Antibody Fv variants against a YCII-related domain

The binder, an antibody Fv, covered a mostly helical surface of a YCII-related domain-containing protein from Alphaproteobacteria, where hydrophobic patches lay among charged side chains. All structures here were computed, and every effect on binding is a prediction drawn from them, not a measurement.

Target: MLFAIARRDKPGMAEKRVELLGAHAEYQKGFMDRITFGGGLVADGTDVENFVYGPDGIREVTGNILILDVPNRADAEAFHANDPYTLGGIFELAIIEPFLQRVPPITSE

Starting Fv: VH: QVQLVQSGAEVKKPGASVKVSCKGSGYTYTVRPVHWVRQAPGQRLEWIGEIVLLFLDTKYNQKFKGRVTLTVDISASTAYMELSSLRSEDTAVYYCARPGGDLTKLKIIWGQGTLVTVSS VL: DVVMTQSPLSLPVTPGEPASISCRSSQSLLSFEVYNFLNWYLQKPGQSPQLLIYGASTRASGVPDRFSGSGSGTDFTLKISRVEAEDVGVYYCMQSLYIPETFGQGTKVEIK

The two are predicted to dock like this:
Amino acid sequence: MLFAIARRDKPGMAEKRVELLGAHAEYQKGFMDRITFGGGLVADGTDVENFVYGPDGIREVTGNILILDVPNRADAEAFHANDPYTLGGIFELAIIEPFLQRVPPITSE
Amino acid sequence: QVQLVQSGAEVKKPGASVKVSCKGSGYTYTVRPVHWVRQAPGQRLEWIGEIVLLFLDTKYNQKFKGRVTLTVDISASTAYMELSSLRSEDTAVYYCARPGGDLTKLKIIWGQGTLVTVSS
Amino acid sequence: DVVMTQSPLSLPVTPGEPASISCRSSQSLLSFEVYNFLNWYLQKPGQSPQLLIYGASTRASGVPDRFSGSGSGTDFTLKISRVEAEDVGVYYCMQSLYIPETFGQGTKVEIK
Repeated sequence: MLFAIARRDKPGMAEKRVELLGAHAEYQKGFMDRITFGGGLVADGTDVENFVYGPDGIREVTGNILILDVPNRADAEAFHANDPYTLGGIFELAIIEPFLQRVPPITSE
Repeated sequence: QVQLVQSGAEVKKPGASVKVSCKGSGYTYTVRPVHWVRQAPGQRLEWIGEIVLLFLDTKYNQKFKGRVTLTVDISASTAYMELSSLRSEDTAVYYCARPGGDLTKLKIIWGQGTLVTVSS
Repeated sequence: DVVMTQSPLSLPVTPGEPASISCRSSQSLLSFEVYNFLNWYLQKPGQSPQLLIYGASTRASGVPDRFSGSGSGTDFTLKISRVEAEDVGVYYCMQSLYIPETFGQGTKVEIK
């Protein structure tokens, strides 16, 4: 079952994201086959076409959106709650809801 | 602090099975993997597989395909590794390991190891 | 399987001197240009492995600052700025991006 998870950082979290990057990356790796879509949120005016991650690029990220394939809401909430970014107090907002994919259409395969 | 305590040493004959337990104490609930790793005498560390406690998803080293089963009893905070059709080359120390809960610095918690000896 | 190749395999050192260990991966360990899934472990004689470095360069909890890691992609280095007697043991690099997760052959660090 798909869940949308959308998170927005508190102001001034750039250095905290860098500090927690390793812990977050190791955490999220175990769920990569359950993440069907995901990406970081950036400010208006960011040159997304030439965006380069790395330590400097991570400082420009201010939230994220992902689509998680898990059995139920409790699992989606547990995934979010145990994220080192969540435990480190990065997010001011988190939306976790069942996701009905319409575009692109889900194929029968 | 989380600790992982493994079951005691085992001596087995070829063709038998062994089931090693790994009991967590302190804070053991996690959505993160419990890994199993072995080390034969004088050899490098070798990854066996992982189980994610939340979903019970398993990933196995194909070298052990069909012979290894990873399970968890969540209520007992205990992970298990069962290896069947034992061979002499399966003689090794078997470890369980899991990521710690440090927010800013990662720590890996390792069990003390379980010696499994396979001999006729 | 991703092959992890360490050099040297044996490293006798004098206490107080620096040490350096190389690790090469047969595939890039850099995920999404952000994070290298390369770890360094120390296994002291008779002990379980202990994590020293993760993400190629980040020290694990409780690891002294004389240990440092560097590198990206396929080529990685562990350095000990000043070897102490307690640092003896076998050092392993390990990749955790691809299944199966794989370890290097180990580098045995010994005093003299």

Numbering is sequential along each chain, and binder residues are labelled heavy or light. At the start, the heavy CDR-H2 loop lay over target F31 and R34, CDR-H3 reached target E19, E26 and L87, and the light CDR-L1 loop ran along the helical stretch from target L21 to M32. Each design was made from the best one so far, the incumbent, and compared with it.

1. Light V34G was predicted to bind more tightly and became the incumbent. The CDR-L1 valine had rested against target L21, Y53 and I58, whereas glycine only grazed target Y53 and G54. Next door, light E33 gained a hydrogen bond to target Q28. Glycine may have given the loop the room or flexibility to form that bond, outweighing the lost packing.

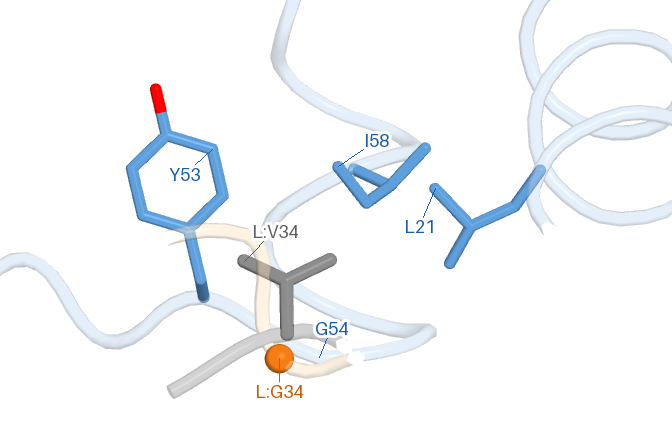
Light V34G beside target L21, Y53, G54 and I58, with the old side chain in gray, the new residue in orange and the target's residues in blue. These views use one predicted model apiece and draw its polar contacts as dashes; the text follows the consensus of the predictions, so the two can differ.

2. With heavy D57L and light F37I, predicted binding was far weaker. Heavy D57 in CDR-H2 had formed a salt bridge with target R34, and light F37 in CDR-L1 had covered target A25, E26 and K29. The variant could not be placed reliably on the target. Losing the charge, the ring or both could have been responsible.

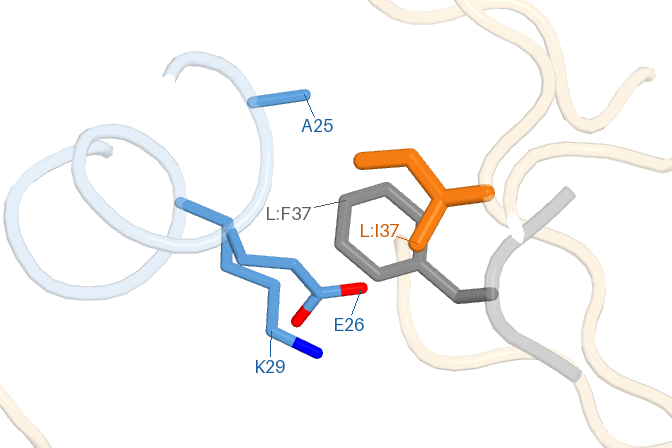
Light F37I with target A25, E26 and K29.

3. Heavy K107D with light E101D tightened predicted binding, and both mutations were carried forward. Heavy position 107 in CDR-H3 had no consistent target contact before or after. In CDR-L3, the shorter acid gave up a salt bridge and scarcely reached target K29. Elsewhere, heavy R32 gained contacts with target Y27 and the N82 backbone, and heavy T104 moved from target E19 to L20, while heavy K59 and L103 lost contacts. Neither mutation's own contacts explained the gain.

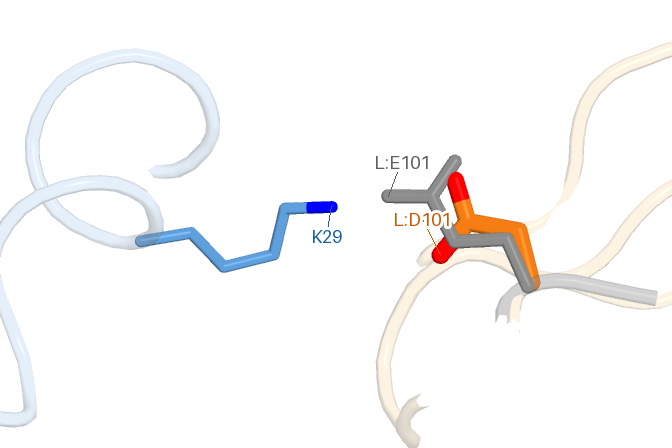
Light E101D next to target K29.

4. Heavy V52L and light F32L left predicted binding about the same, so the incumbent stayed. In CDR-H2, leucine sat against target G30, where valine had brushed target F31. In CDR-L1, faint contacts with target M32 and Y53 dwindled to Y53 alone. Both lightly engaged sites seemed to accept another hydrophobic side chain.

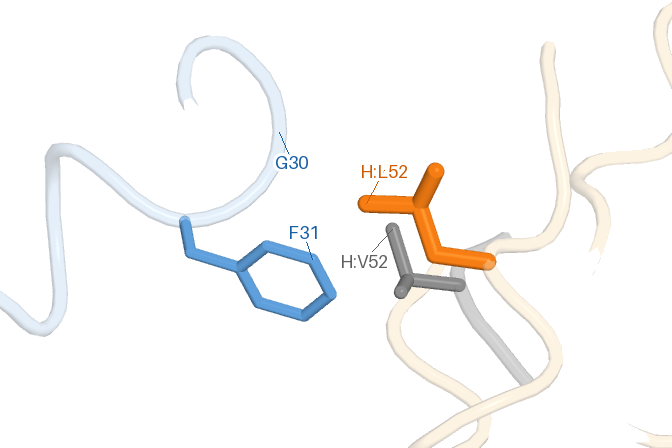
Heavy V52L near target G30 and F31.

5. The design carrying heavy D57W and heavy T104F was predicted to bind far more weakly. Tryptophan lay against target F31 and R34 but could not replace the salt bridge. In CDR-H3, phenylalanine kept the threonine's contact with target L20 but not L87. The pose shifted, and heavy F55 came away from target R34. Both designs that removed heavy D57 fared badly, suggesting that its charge mattered, although each carried a second mutation.

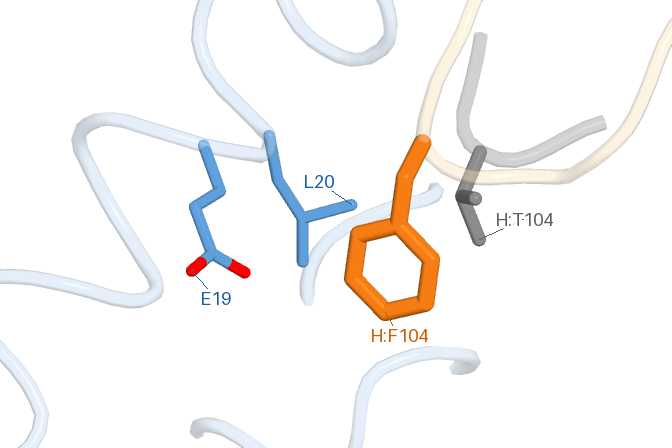
Heavy T104F with target E19 and L20, the old binder superimposed on the new pose.

6. Pairing heavy R32H with light Y35F made no appreciable difference to predicted binding, and neither was kept. The CDR-H1 histidine lost the arginine's hold on target Y27 and N82. In CDR-L1, phenylalanine still covered target L21, G22 and A25 but lost the tyrosine's packing and hydrogen bond with target E26. Light S96 bonded to that glutamate instead, perhaps compensating.

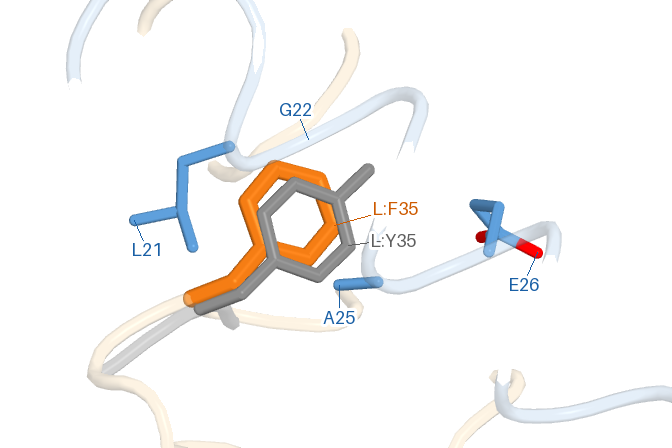
Light Y35F against target L21, G22, A25 and E26.

7. Light Y35R, on its own, weakened predicted binding sharply. The tyrosine had spread across target L21, G22, A25 and E26, and with arginine no dependable bound arrangement emerged. Although arginine can pair with glutamate, a flexible, charged side chain was probably a poor substitute for a ring on this largely nonpolar patch.

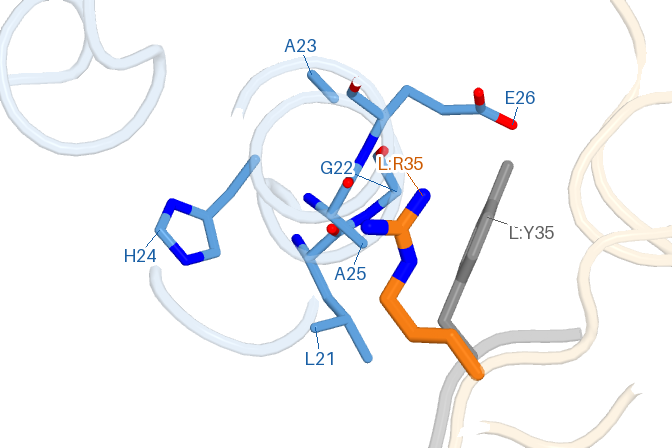
Light Y35R beside target L21 through E26, the variant overlaid on the earlier design's pose.

8. The light S96Q design was predicted to bind about as tightly as the incumbent and did not replace it. This CDR-L3 position hydrogen-bonded to target K29 through its backbone, which presumably explains why the bond survived a change of side chain. Elsewhere, heavy L103 and L106 gained packing while heavy R32 lost its contacts.

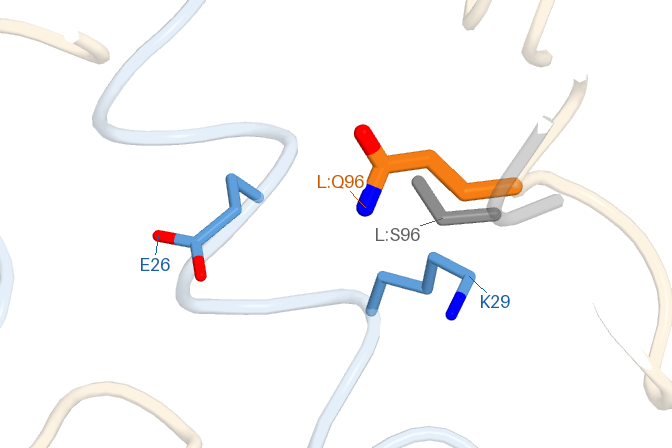
Light S96Q with target E26 and K29.

9. After heavy V31S, predicted binding was essentially unchanged, and the incumbent stood. The CDR-H1 valine had touched target Y27 and N82, while serine retained only the latter. The lost contact was either minor or offset by others, including a restored hydrogen bond from heavy K59 to the backbone of target G30.

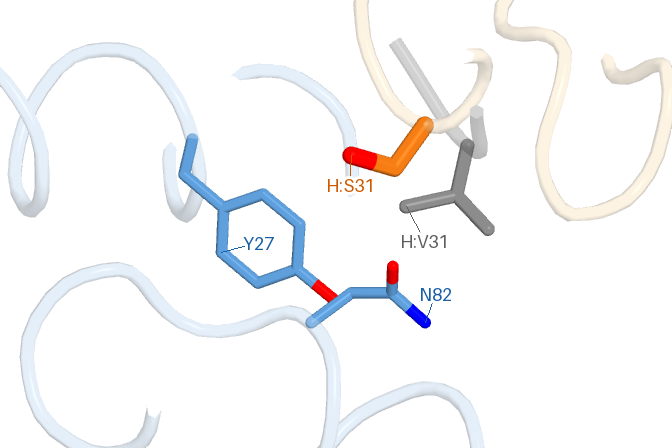
Heavy V31S near target Y27 and N82.

10. Light Y35I was predicted to bind more weakly. Isoleucine held on to target L21 and A25 but lost G22 and E26, hydrogen bond included, and new contacts from light F32 and E33 did not make up the difference. Hydrophobicity alone seemed insufficient: a branched side chain probably could not lie over the target's glycine as a flat ring did.

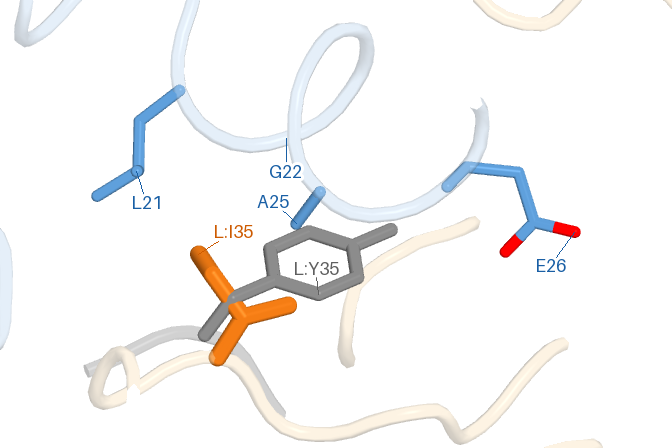
Light Y35I alongside target L21, G22, A25 and E26.

11. Heavy L54Y and heavy K59A, both in CDR-H2, together weakened predicted binding. The leucine had leaned on target F31, whereas the bulkier tyrosine met target A78 instead. Alanine removed the lysine's glancing contacts with target K29, G30 and D33. A poorer hydrophobic fit or the loss of a positive charge near an acid could each have contributed.

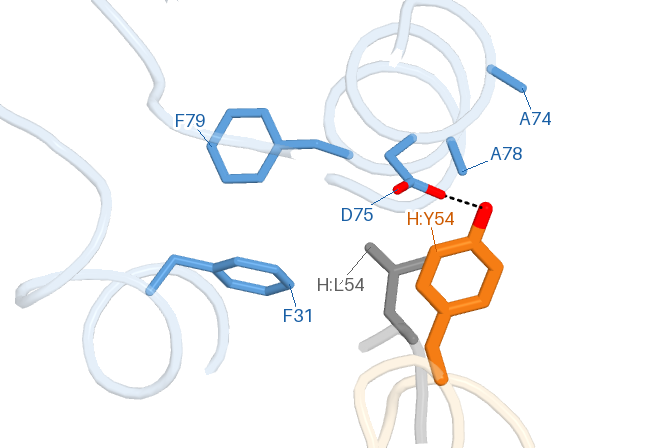
Heavy L54Y among target F31, A74, D75, A78 and F79.

12. With heavy V52I and light F37Y, the Fv was predicted to bind much as before, and both mutations were dropped. Isoleucine made fuller contact than valine, reaching target G30 and F31. Tyrosine preserved the ring's packing and added a hydrogen bond to the backbone of target A25. The extra contacts brought no net gain, possibly because heavy R32 and F55 lost others.

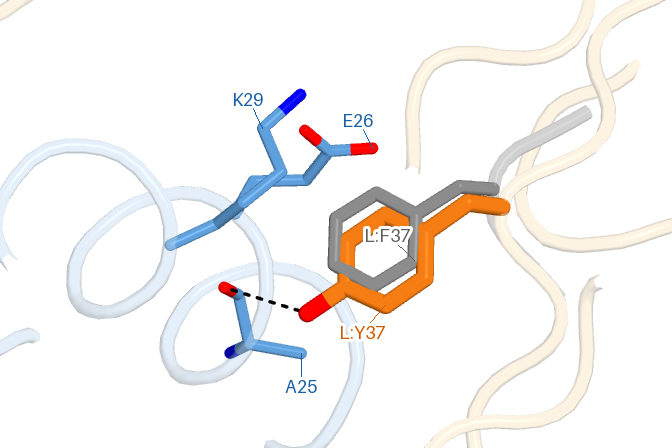
Light F37Y against target A25, E26 and K29.

13. Heavy R32G with heavy L106A was predicted to bind more tightly and took over as the incumbent. Glycine gave up the arginine's contacts with target Y27 and N82. In CDR-H3, leucine had pressed against target E26, while alanine only skimmed target G22, A23 and E26. Meanwhile, heavy K59 formed a salt bridge with target D33, and heavy L103 regained target L87. Trimming bulk may have let the loops settle better, but neither mutation was tested alone.

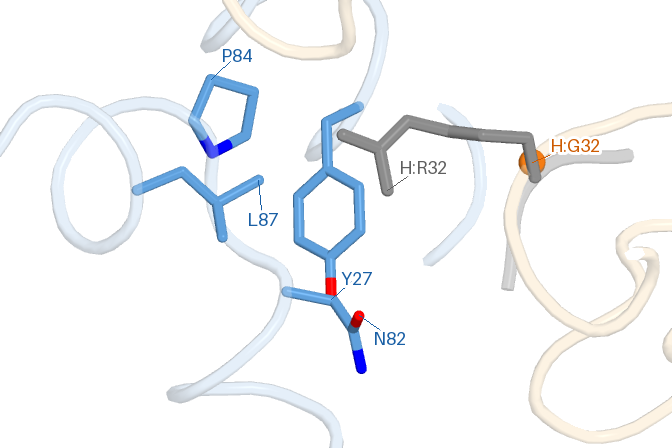
Heavy R32G with target Y27, N82, P84 and L87.

14. Light Y35N combined with light N39D gave weaker predicted binding. At light position 35, asparagine kept target L21 and A25 but lost G22 and E26, as isoleucine had. Light N39, also in CDR-L1, had only just reached target E26, and aspartate put a like charge beside it. The missing ring and the repulsion were both plausible causes.

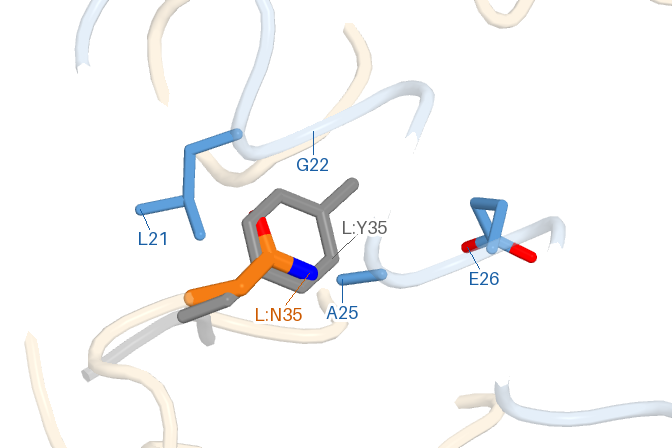
Light Y35N near target L21, G22, A25 and E26.

Design 13 was the best overall, carrying heavy R32G, L106A and K107D with light V34G and E101D. It was predicted to bind far more tightly than the starting Fv, and its interface was modelled with confidence.

Final Fv: VH: QVQLVQSGAEVKKPGASVKVSCKGSGYTYTVGPVHWVRQAPGQRLEWIGEIVLLFLDTKYNQKFKGRVTLTVDISASTAYMELSSLRSEDTAVYYCARPGGDLTKADIIWGQGTLVTVSS VL: DVVMTQSPLSLPVTPGEPASISCRSSQSLLSFEGYNFLNWYLQKPGQSPQLLIYGASTRASGVPDRFSGSGSGTDFTLKISRVEAEDVGVYYCMQSLYIPDTFGQGTKVEIK

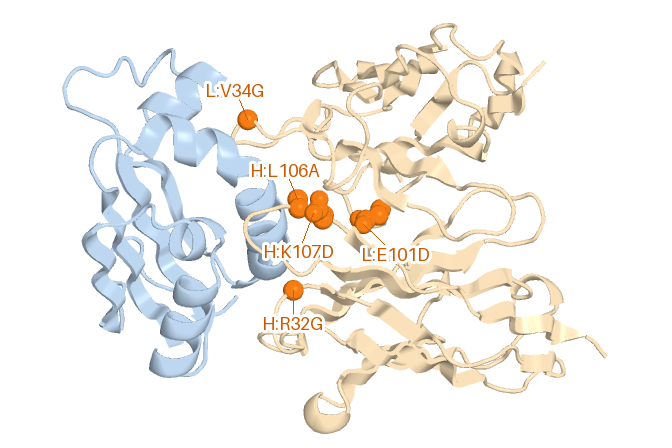
The whole final complex, with the target in pale blue, the binder in pale orange and the side chains that differ from the start as orange spheres.

For this target, the predictions favored aromatic rings along the helix from target L21 to K29. The evidence was firmest at light 35, where tyrosine or phenylalanine served, and more tentative at light 37. Light E33 bonded to target H24 and Q28, and the light S96 backbone to target K29. On the heavy side, the favored arrangement put hydrophobic L54 and F55 around target F31, an acid at heavy 57 opposite target R34, and a base at heavy 59 opposite target D33, with heavy L103 and T104 covering target L87 and L20.

Small residues also had a place: glycine at light 34 and, as a pair, glycine at heavy 32 with alanine at heavy 106. The predictions argued against removing the ring at light 35, especially for arginine. Less certainly, since these mutations came in pairs, they disfavored losing the charges at heavy 57 and 59 or the ring at light 37, adding bulk at heavy 54 or 104, and placing an acid beside target E26.